The target is the dinitrogenase iron-molybdenum cofactor protein from Slackia.

Target sequence: MTETIAIPYDNGNIDQHFGHAAQYKIYDVENGAITASRVIEDEGEGHARKIATMLGLGVTTVICGGIGMPAIEGMQKKDVEIYTSISGDADEAVKKYLSGDLPHIIKGHTHGAGGCHHEH

Starting minibinder sequence: MSYEEFKEEFKREFPPEQDEYIDEFMEELAREVGKRLLEEFAEDLFDLFVEDFREYYRRKKAAQ

Backbone model:
Amino acid sequence: MTETIAIPYDNGNIDQHFGHAAQYKIYDVENGAITASRVIEDEGEGHARKIATMLGLGVTTVICGGIGMPAIEGMQKKDVEIYTSISGDADEAVKKYLSGDLPHIIKGHTHGAGGCHHEH
Amino acid sequence: MSYEEFKEEFKREFPPEQDEYIDEFMEELAREVGKRLLEEFAEDLFDLFVEDFREYYRRKKAAQ
């Protein structure tokens, strides 16, 4: 069983802004164990672009802090498992995920929350 | 859909005076993501790409 986990990354911690993070830490996992990790740079902005990049890298799970509901929905359409509202050390969050101790929270904010008309 | 079809469909979402900005946005996307991946995900992520462009355009206009 292989997994690839992506975390928006800021100097050891989970970056709290998914669509604006400058880096992501990618973990390769085999049979519940991390076999490799690397930090990639991602200077572009935008949720769809970042999701597409992660899908191209084979990402199957995202652990993040704050994120918009449309991005959650986009990842779910592509069968990416998502953990939201997580903060703190990125490596520790992955360890908790692998041991079954990471809270599985799926919450997102809506873009243009005040006065928004749902058109999509 | 093909990259060209994706770009044409994308342009239908906005007034024609934004075409130049859409061209720039799509060129940056193709460079960063690759046309093959864009073609694979265009339909599923289309609305998110539209939101990404709205933010891109807003930033470009604010810099003028």

The structures and binding outcomes described here all came from computational prediction, and none was measured.

## Variant 1: L29->Q

The replacement L29->Q, in the binder's second helix, left predicted binding unchanged from the starting design. Leucine had rested against target R49, whereas glutamine only grazed it, and binder D52 lost its hydrogen bond to the R49 backbone. Neither contact seemed essential. The starting design remained the template, meaning the best design so far and the basis for the next variant.

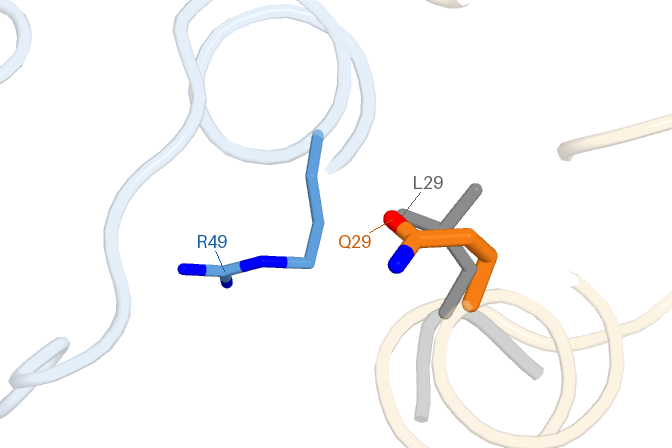
L29->Q beside target R49, with the old side chain in gray, the new one in orange and the target in blue. Dashes in these pictures mark polar contacts in a single prediction; the text goes by what most predictions agree on, which may be fewer bonds.

## Variant 2: E40->Y

With E40->Y, in the binder's third helix, predicted affinity stayed about the same. Glutamate had made no lasting contact with the target, while tyrosine lay against target K78 and formed a backbone hydrogen bond with it. The added contacts brought no evident advantage, and the replacement was not kept.

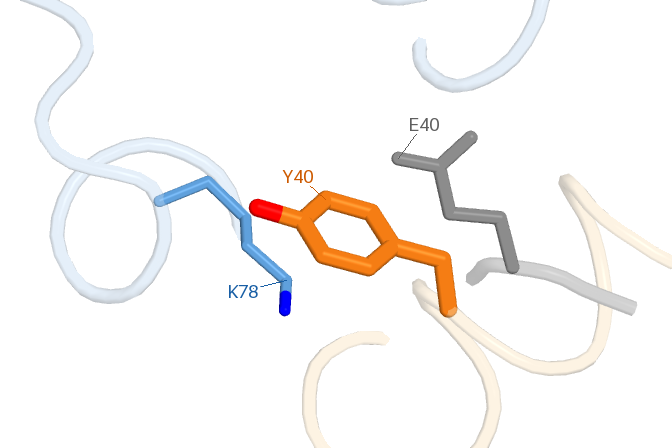
E40->Y next to target K78.

## Variant 3: L29->Y

L29->Y gave a poorer predicted binder than the template. The variant could not be placed reliably on the target, so what became of leucine's contact with target R49 was unknown. Since glutamine had been tolerated here, the bulk of the ring was a likelier cause than the loss of leucine.

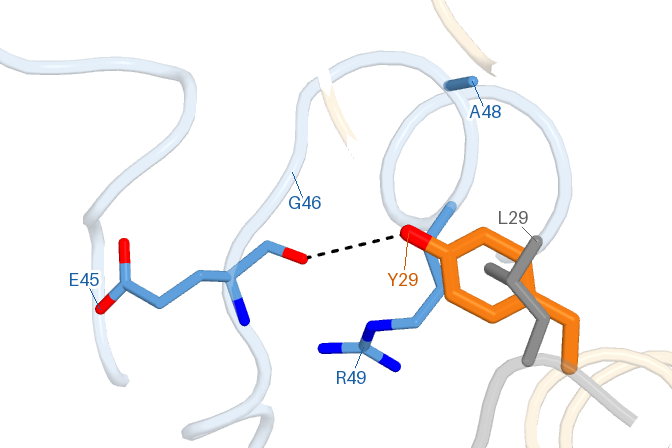
L29->Y with target E45, G46, A48 and R49.

## Variant 4: D44->Y + D52->E

Combining D44->Y + D52->E in the third helix caused a large predicted loss. In the template, D44 formed a salt bridge with target K78, and D52 hydrogen-bonded to the backbone of target H47, A48 and R49. The variant had no dependable bound structure, and either replacement, or both, could have been responsible.

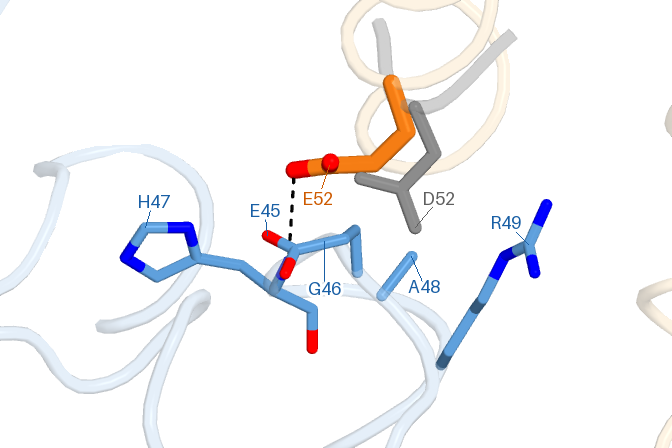
The D52->E replacement beside target residues E45 through R49.

## Variant 5: L45->R

Predicted binding was sharply reduced by L45->R. This third-helix leucine had nestled against target I51 and G74, a nonpolar patch on the target's helices. The variant's position on the target was uncertain, but a long, charged arginine would plausibly be costly to bury in such a place.

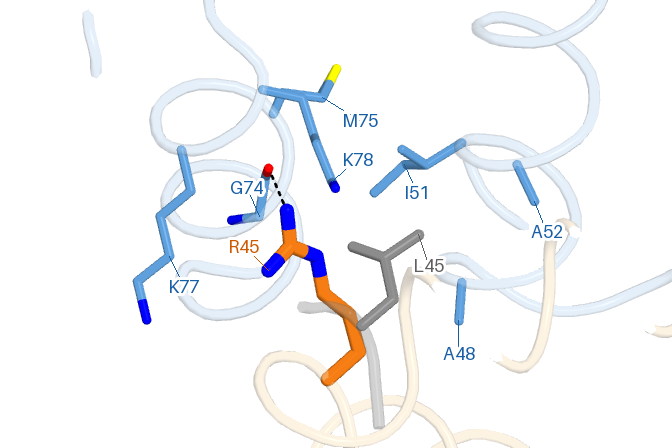
L45->R among target residues including A48, I51, A52 and G74.

## Variant 6: R54->N + R59->K

The pair R54->N + R59->K, toward the end of the third helix, was level with the template by the score. Neither arginine nor asparagine at position 54 engaged the target consistently. R59 had leaned on the target's loop residue E45, which lysine scarcely reached, suggesting that this peripheral contact mattered little. The template was retained.

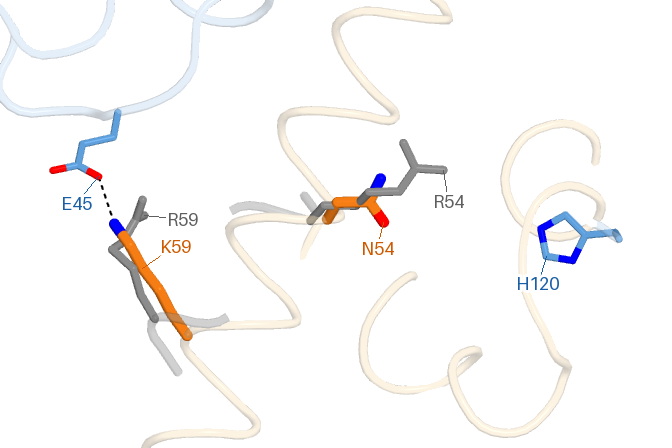
R54->N + R59->K, shown with target E45 and H120.

## Variant 7: F41->K + D47->T

F41->K + D47->T, both in the third helix, produced a much poorer predicted binder. F41 had covered target A52, L55 and K78, while binder D47 had no regular partner on the target. No trustworthy complex emerged for the variant. Putting a positive charge on a largely nonpolar patch beside a lysine was the more obvious suspect, although the two replacements were not tested separately.

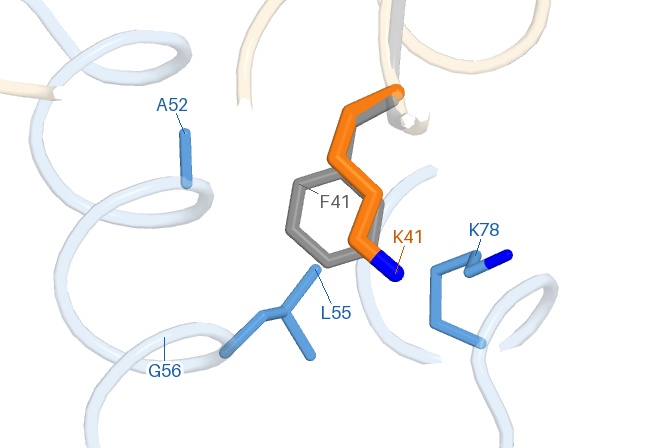
F41->K facing target A52, L55, G56 and K78.

## Variant 8: V33->Y

Predicted affinity was lower with V33->Y. Valine, in the second helix, had only brushed target R49, A52 and T53, and the tyrosine variant had no well-defined binding position. A light contact need not mean there is room to spare, and the ring may have been too large for the gap.

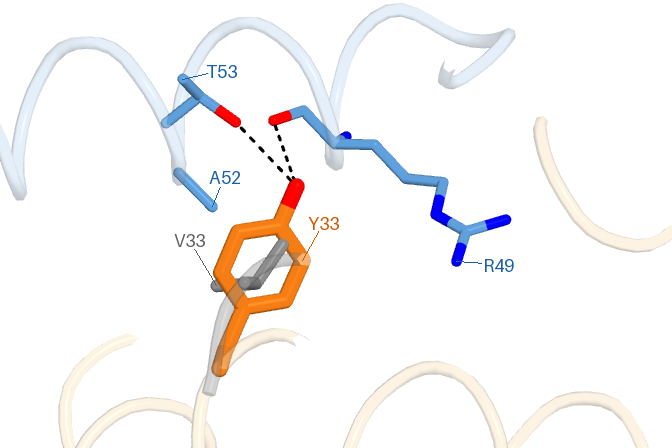
V33->Y near target R49, A52 and T53.

## Variant 9: D44->A

D44->A brought a large predicted gain. Aspartate had lain against target K78 and formed a salt bridge with it; alanine gave up the charge pairing and sat against both K77 and K78. Exposed salt bridges are often worth little because water competes for both partners, and a methyl group may have fitted better against the hydrocarbon stems of these lysines. This variant became the template.

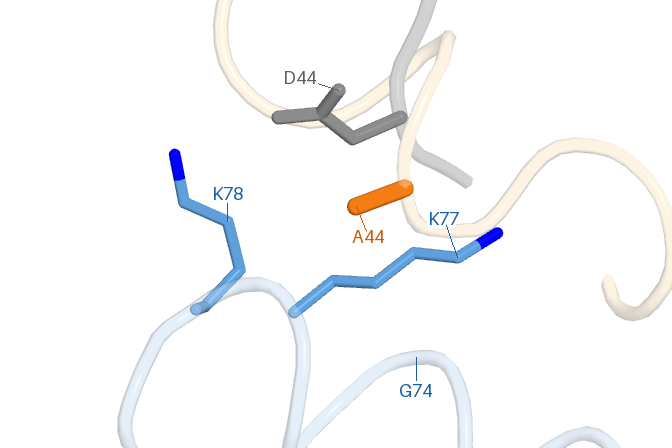
D44->A with target G74, K77 and K78.

## Variant 10: L37->M + A44->D

The variant carrying L37->M + A44->D was far inferior to the new template by the score. Methionine, early in the third helix, touched target G56 just as leucine had. Aspartate restored the salt bridge with target K78 but lost the contact with K77, and binder L45 came away from target A52. Reversing the previous replacement probably explained much of the result, though a contribution from methionine could not be excluded.

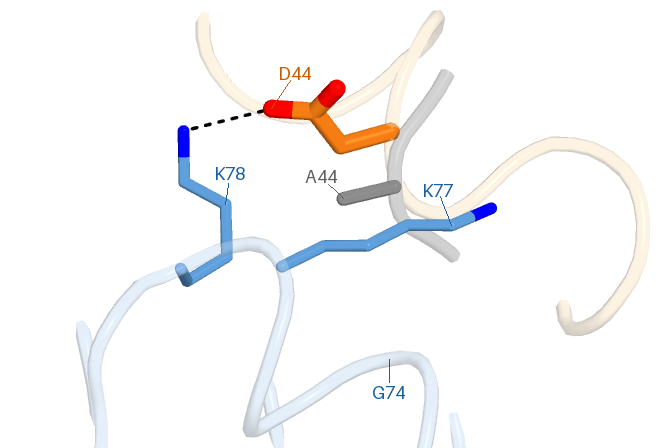
A44->D opposite target G74, K77 and K78.

## Variant 11: D52->E

On its own, D52->E greatly lowered predicted affinity. Aspartate had tucked against target G46, H47 and A48 while hydrogen-bonding to the backbone of H47, A48 and R49. A target helix begins there, and the free amide groups of a first helical turn are natural partners for a carboxylate. Glutamate kept the charge but yielded no reliable complex, which suggested that its extra methylene spoiled the geometry.

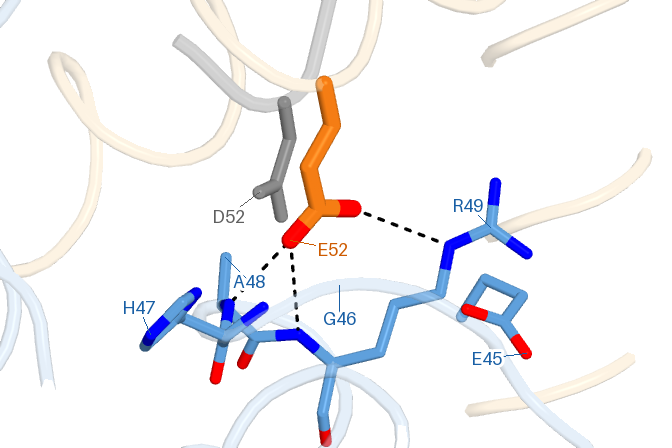
D52->E alongside target E45, G46, H47, A48 and R49.

## Variant 12: E40->Y + F41->W

Predicted binding was improved by E40->Y + F41->W. Where glutamate had only skimmed target K78, tyrosine met L55 and K78 and made a backbone hydrogen bond with the latter. Tryptophan kept phenylalanine's contacts with target A52, L55 and K78 and also reached I51 and M75. Nearby, binder L45 shifted from target A52 to A48, and binder D52 no longer pressed against A48.

Broader nonpolar coverage may have helped. E40->Y alone had been neutral, but on a different template, so neither replacement could take sole credit. Both were carried forward.

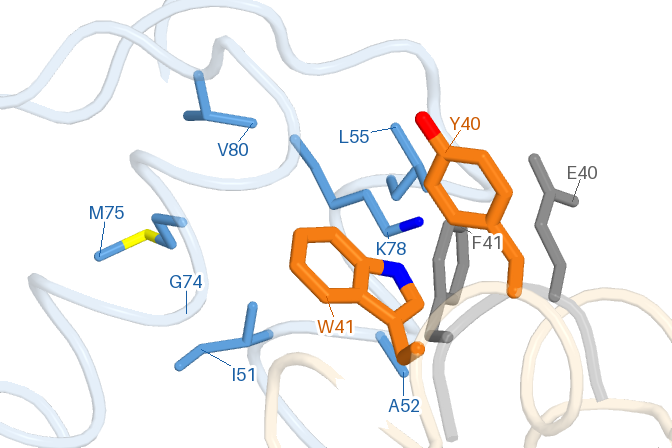
E40->Y + F41->W with target residues including I51, A52, L55, M75 and K78.

## Variant 13: D52->N

A large predicted loss followed D52->N. In this template, aspartate touched target G46 and hydrogen-bonded to the backbone of H47 and A48; with asparagine, the binding arrangement was unresolved. Asparagine is nearly the same size but neutral, with a donor group in place of an acceptor oxygen. The site therefore appeared to need the carboxylate as well as the short reach.

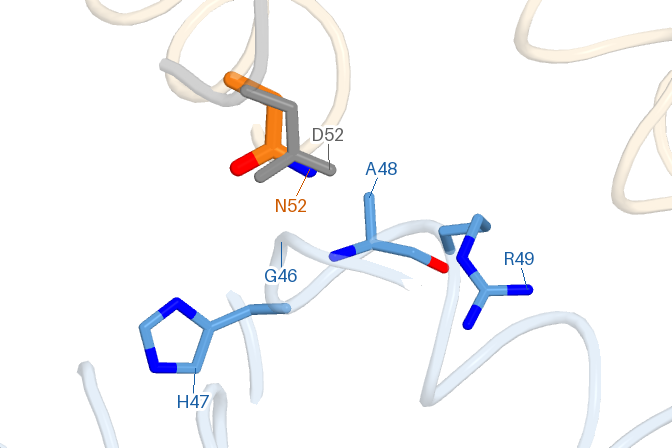
D52->N beside target G46, H47, A48 and R49.

## Variant 14: A44->Y

A44->Y made the design a far poorer predicted binder. Alanine had fitted against target G74, K77 and K78, whereas tyrosine retained the lysines but lost G74. Glycine lets a neighbouring helix come very close, and a bulky ring may have hindered that approach. Together with the aspartate results, this pointed to a preference for a small side chain.

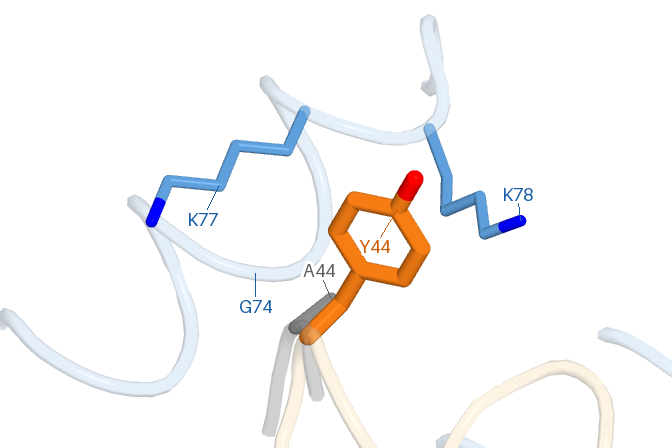
A44->Y against target G74, K77 and K78.

## Variant 15: E32->Q + D52->L

With E32->Q + D52->L, predicted binding was severely reduced. E32, in the second helix, had formed a salt bridge with target R49, and D52 had bonded to the backbone of target H47 and A48. The variant's placement was too uncertain to interpret, but glutamine cannot form a salt bridge and a leucine side chain cannot accept hydrogen bonds. Earlier results made position 52 the stronger suspect without clearing E32->Q.

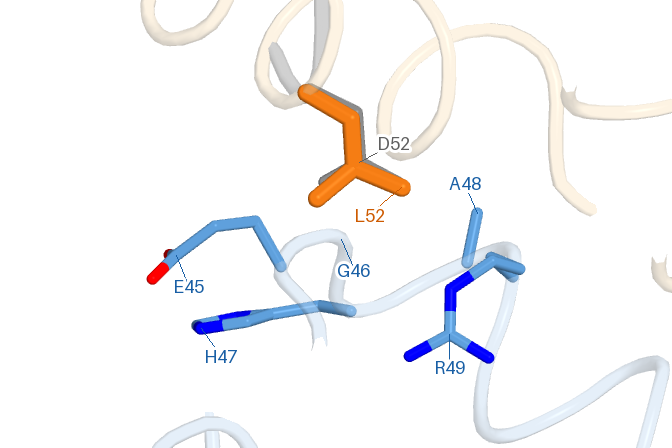
D52->L near target E45 through R49, with the variant superimposed on the template's pose.

## Variant 16: E32->Y

E32->Y was inferior to the template by the score. Tyrosine still lay along target R49 and added a contact with T53, but the salt bridge to R49 was gone. Unlike the charge pair at binder position 44, this one seemed more useful than the packing that replaced it.

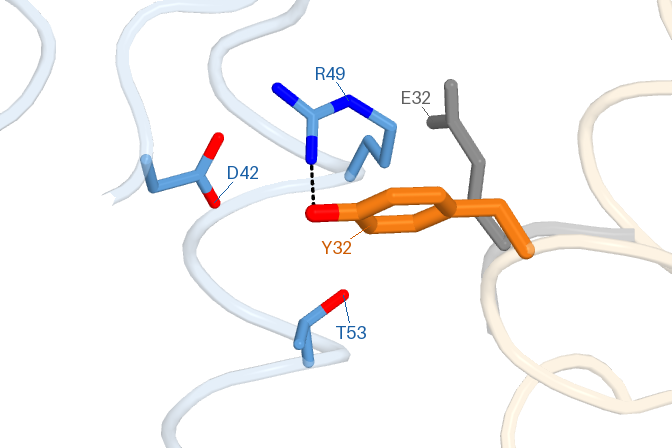
E32->Y with target D42, R49 and T53.

## Variant 17: Y40->E + D52->S

Predicted affinity was much lower for Y40->E + D52->S. The pair removed the ring that met target L55 and K78, along with the carboxylate that bonded to the backbone of target H47 and A48. No convincing bound arrangement remained. Short, neutral serine was probably a poor substitute for aspartate, although the effect could not be divided between the replacements.

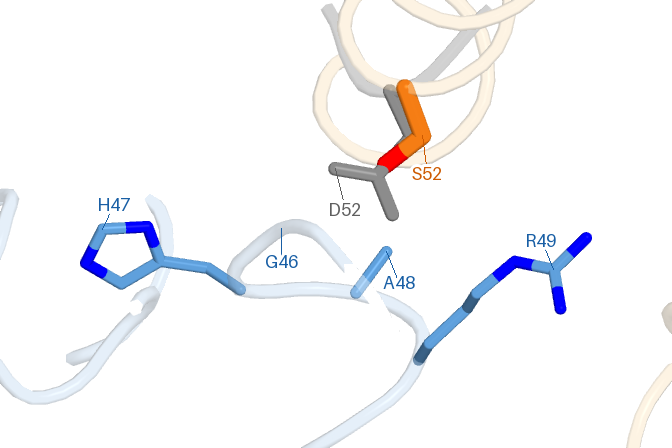
D52->S next to target G46, H47, A48 and R49.

## Variant 18: W41->V

W41->V yielded a better predicted binder. Tryptophan had spread across target I51, A52, L55, M75 and K78, while valine made only glancing contact with A52, L55 and K78. The contacts did not explain the gain. One possibility was that a smaller nonpolar residue let the surrounding interface settle more comfortably. Valine was adopted into the template.

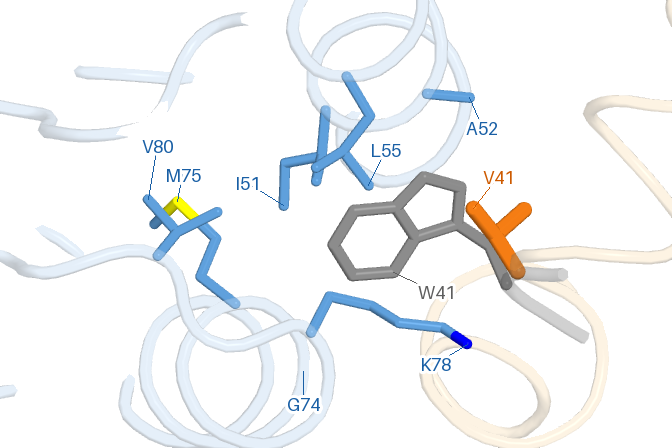
W41->V among target residues including I51, A52, L55, M75 and K78.

## Variant 19: V33->F

V33->F resulted in a predicted loss. Phenylalanine made fuller contact with target R49, A52 and T53 than valine had, while binder L48 exchanged its contact with target H47 for one with P70. That shift hinted that the ring had nudged the binder out of its preferred position, consistent with the earlier result for tyrosine. The replacement was not kept.

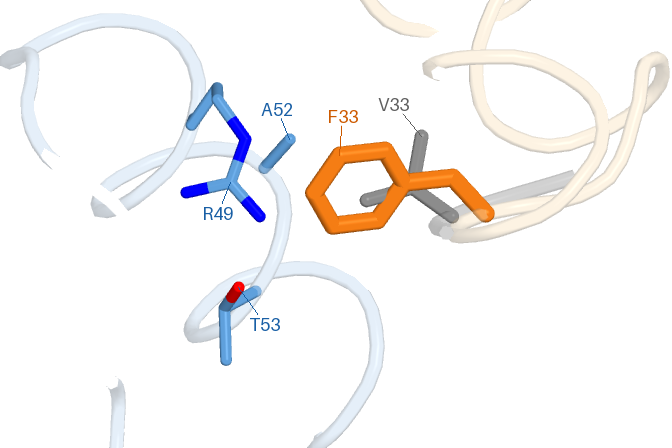
V33->F facing target R49, A52 and T53.

## The resulting design and the target's preferences

The best design overall was variant 18, which differed from the start by E40->Y + F41->V + D44->A. It was a far better predicted binder than the starting design, and its interface was modelled with confidence.

Final sequence: MSYEEFKEEFKREFPPEQDEYIDEFMEELAREVGKRLLEYVAEALFDLFVEDFREYYRRKKAAQ

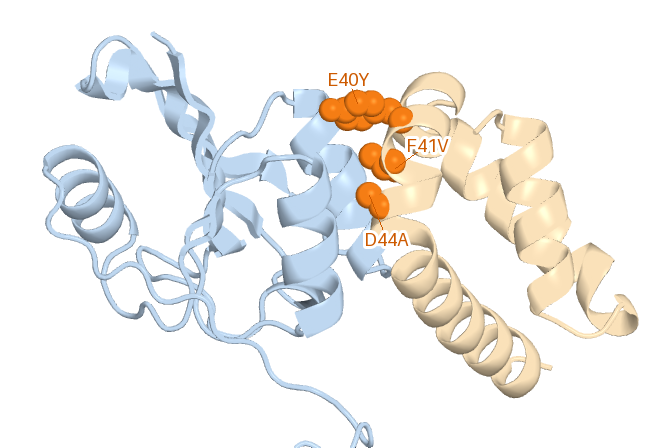
The whole final complex, with the target in pale blue, the binder in pale orange and the side chains that differ from the start as orange spheres.

The predictions favored a binder whose third helix carried most of the interface, with an aspartate at position 52 bonded to the backbone of target H47, A48 and R49. Both length and charge appeared to matter: glutamate and asparagine each caused large predicted losses alone, as did the pairs containing leucine or serine.

Along the same helix, the favored design placed nonpolar side chains against a target surface rich in alanine and glycine. Binder L45 met target A48, I51 and G74, flanked by binder L37 on target A52 and G56, binder L48 on target H47, A48 and A71, and binder F49 on target A48. L48 and F49 were never varied. Position 44 did best with a small alanine against target K77 and K78, and position 41 did better with valine than with tryptophan. Binder Y40 lay against target K78, though its separate benefit was not established.

At the edges, the predictions favored glutamate at binder position 32, paired with target R49, and valine at position 33. Position 29 accepted leucine or glutamine. Binder R59 formed a salt bridge with target E45 in the final design, but lysine had been tolerated there on the starting template.

The changes to avoid, by these predictions, were replacing D52, putting aromatic rings at positions 29, 32, 33 or 44, returning to aspartate at 44, and introducing a positive charge at 45 or, less certainly, at 41. Close fit with compact side chains generally fared better than added bulk, even when the larger residue touched more of the target.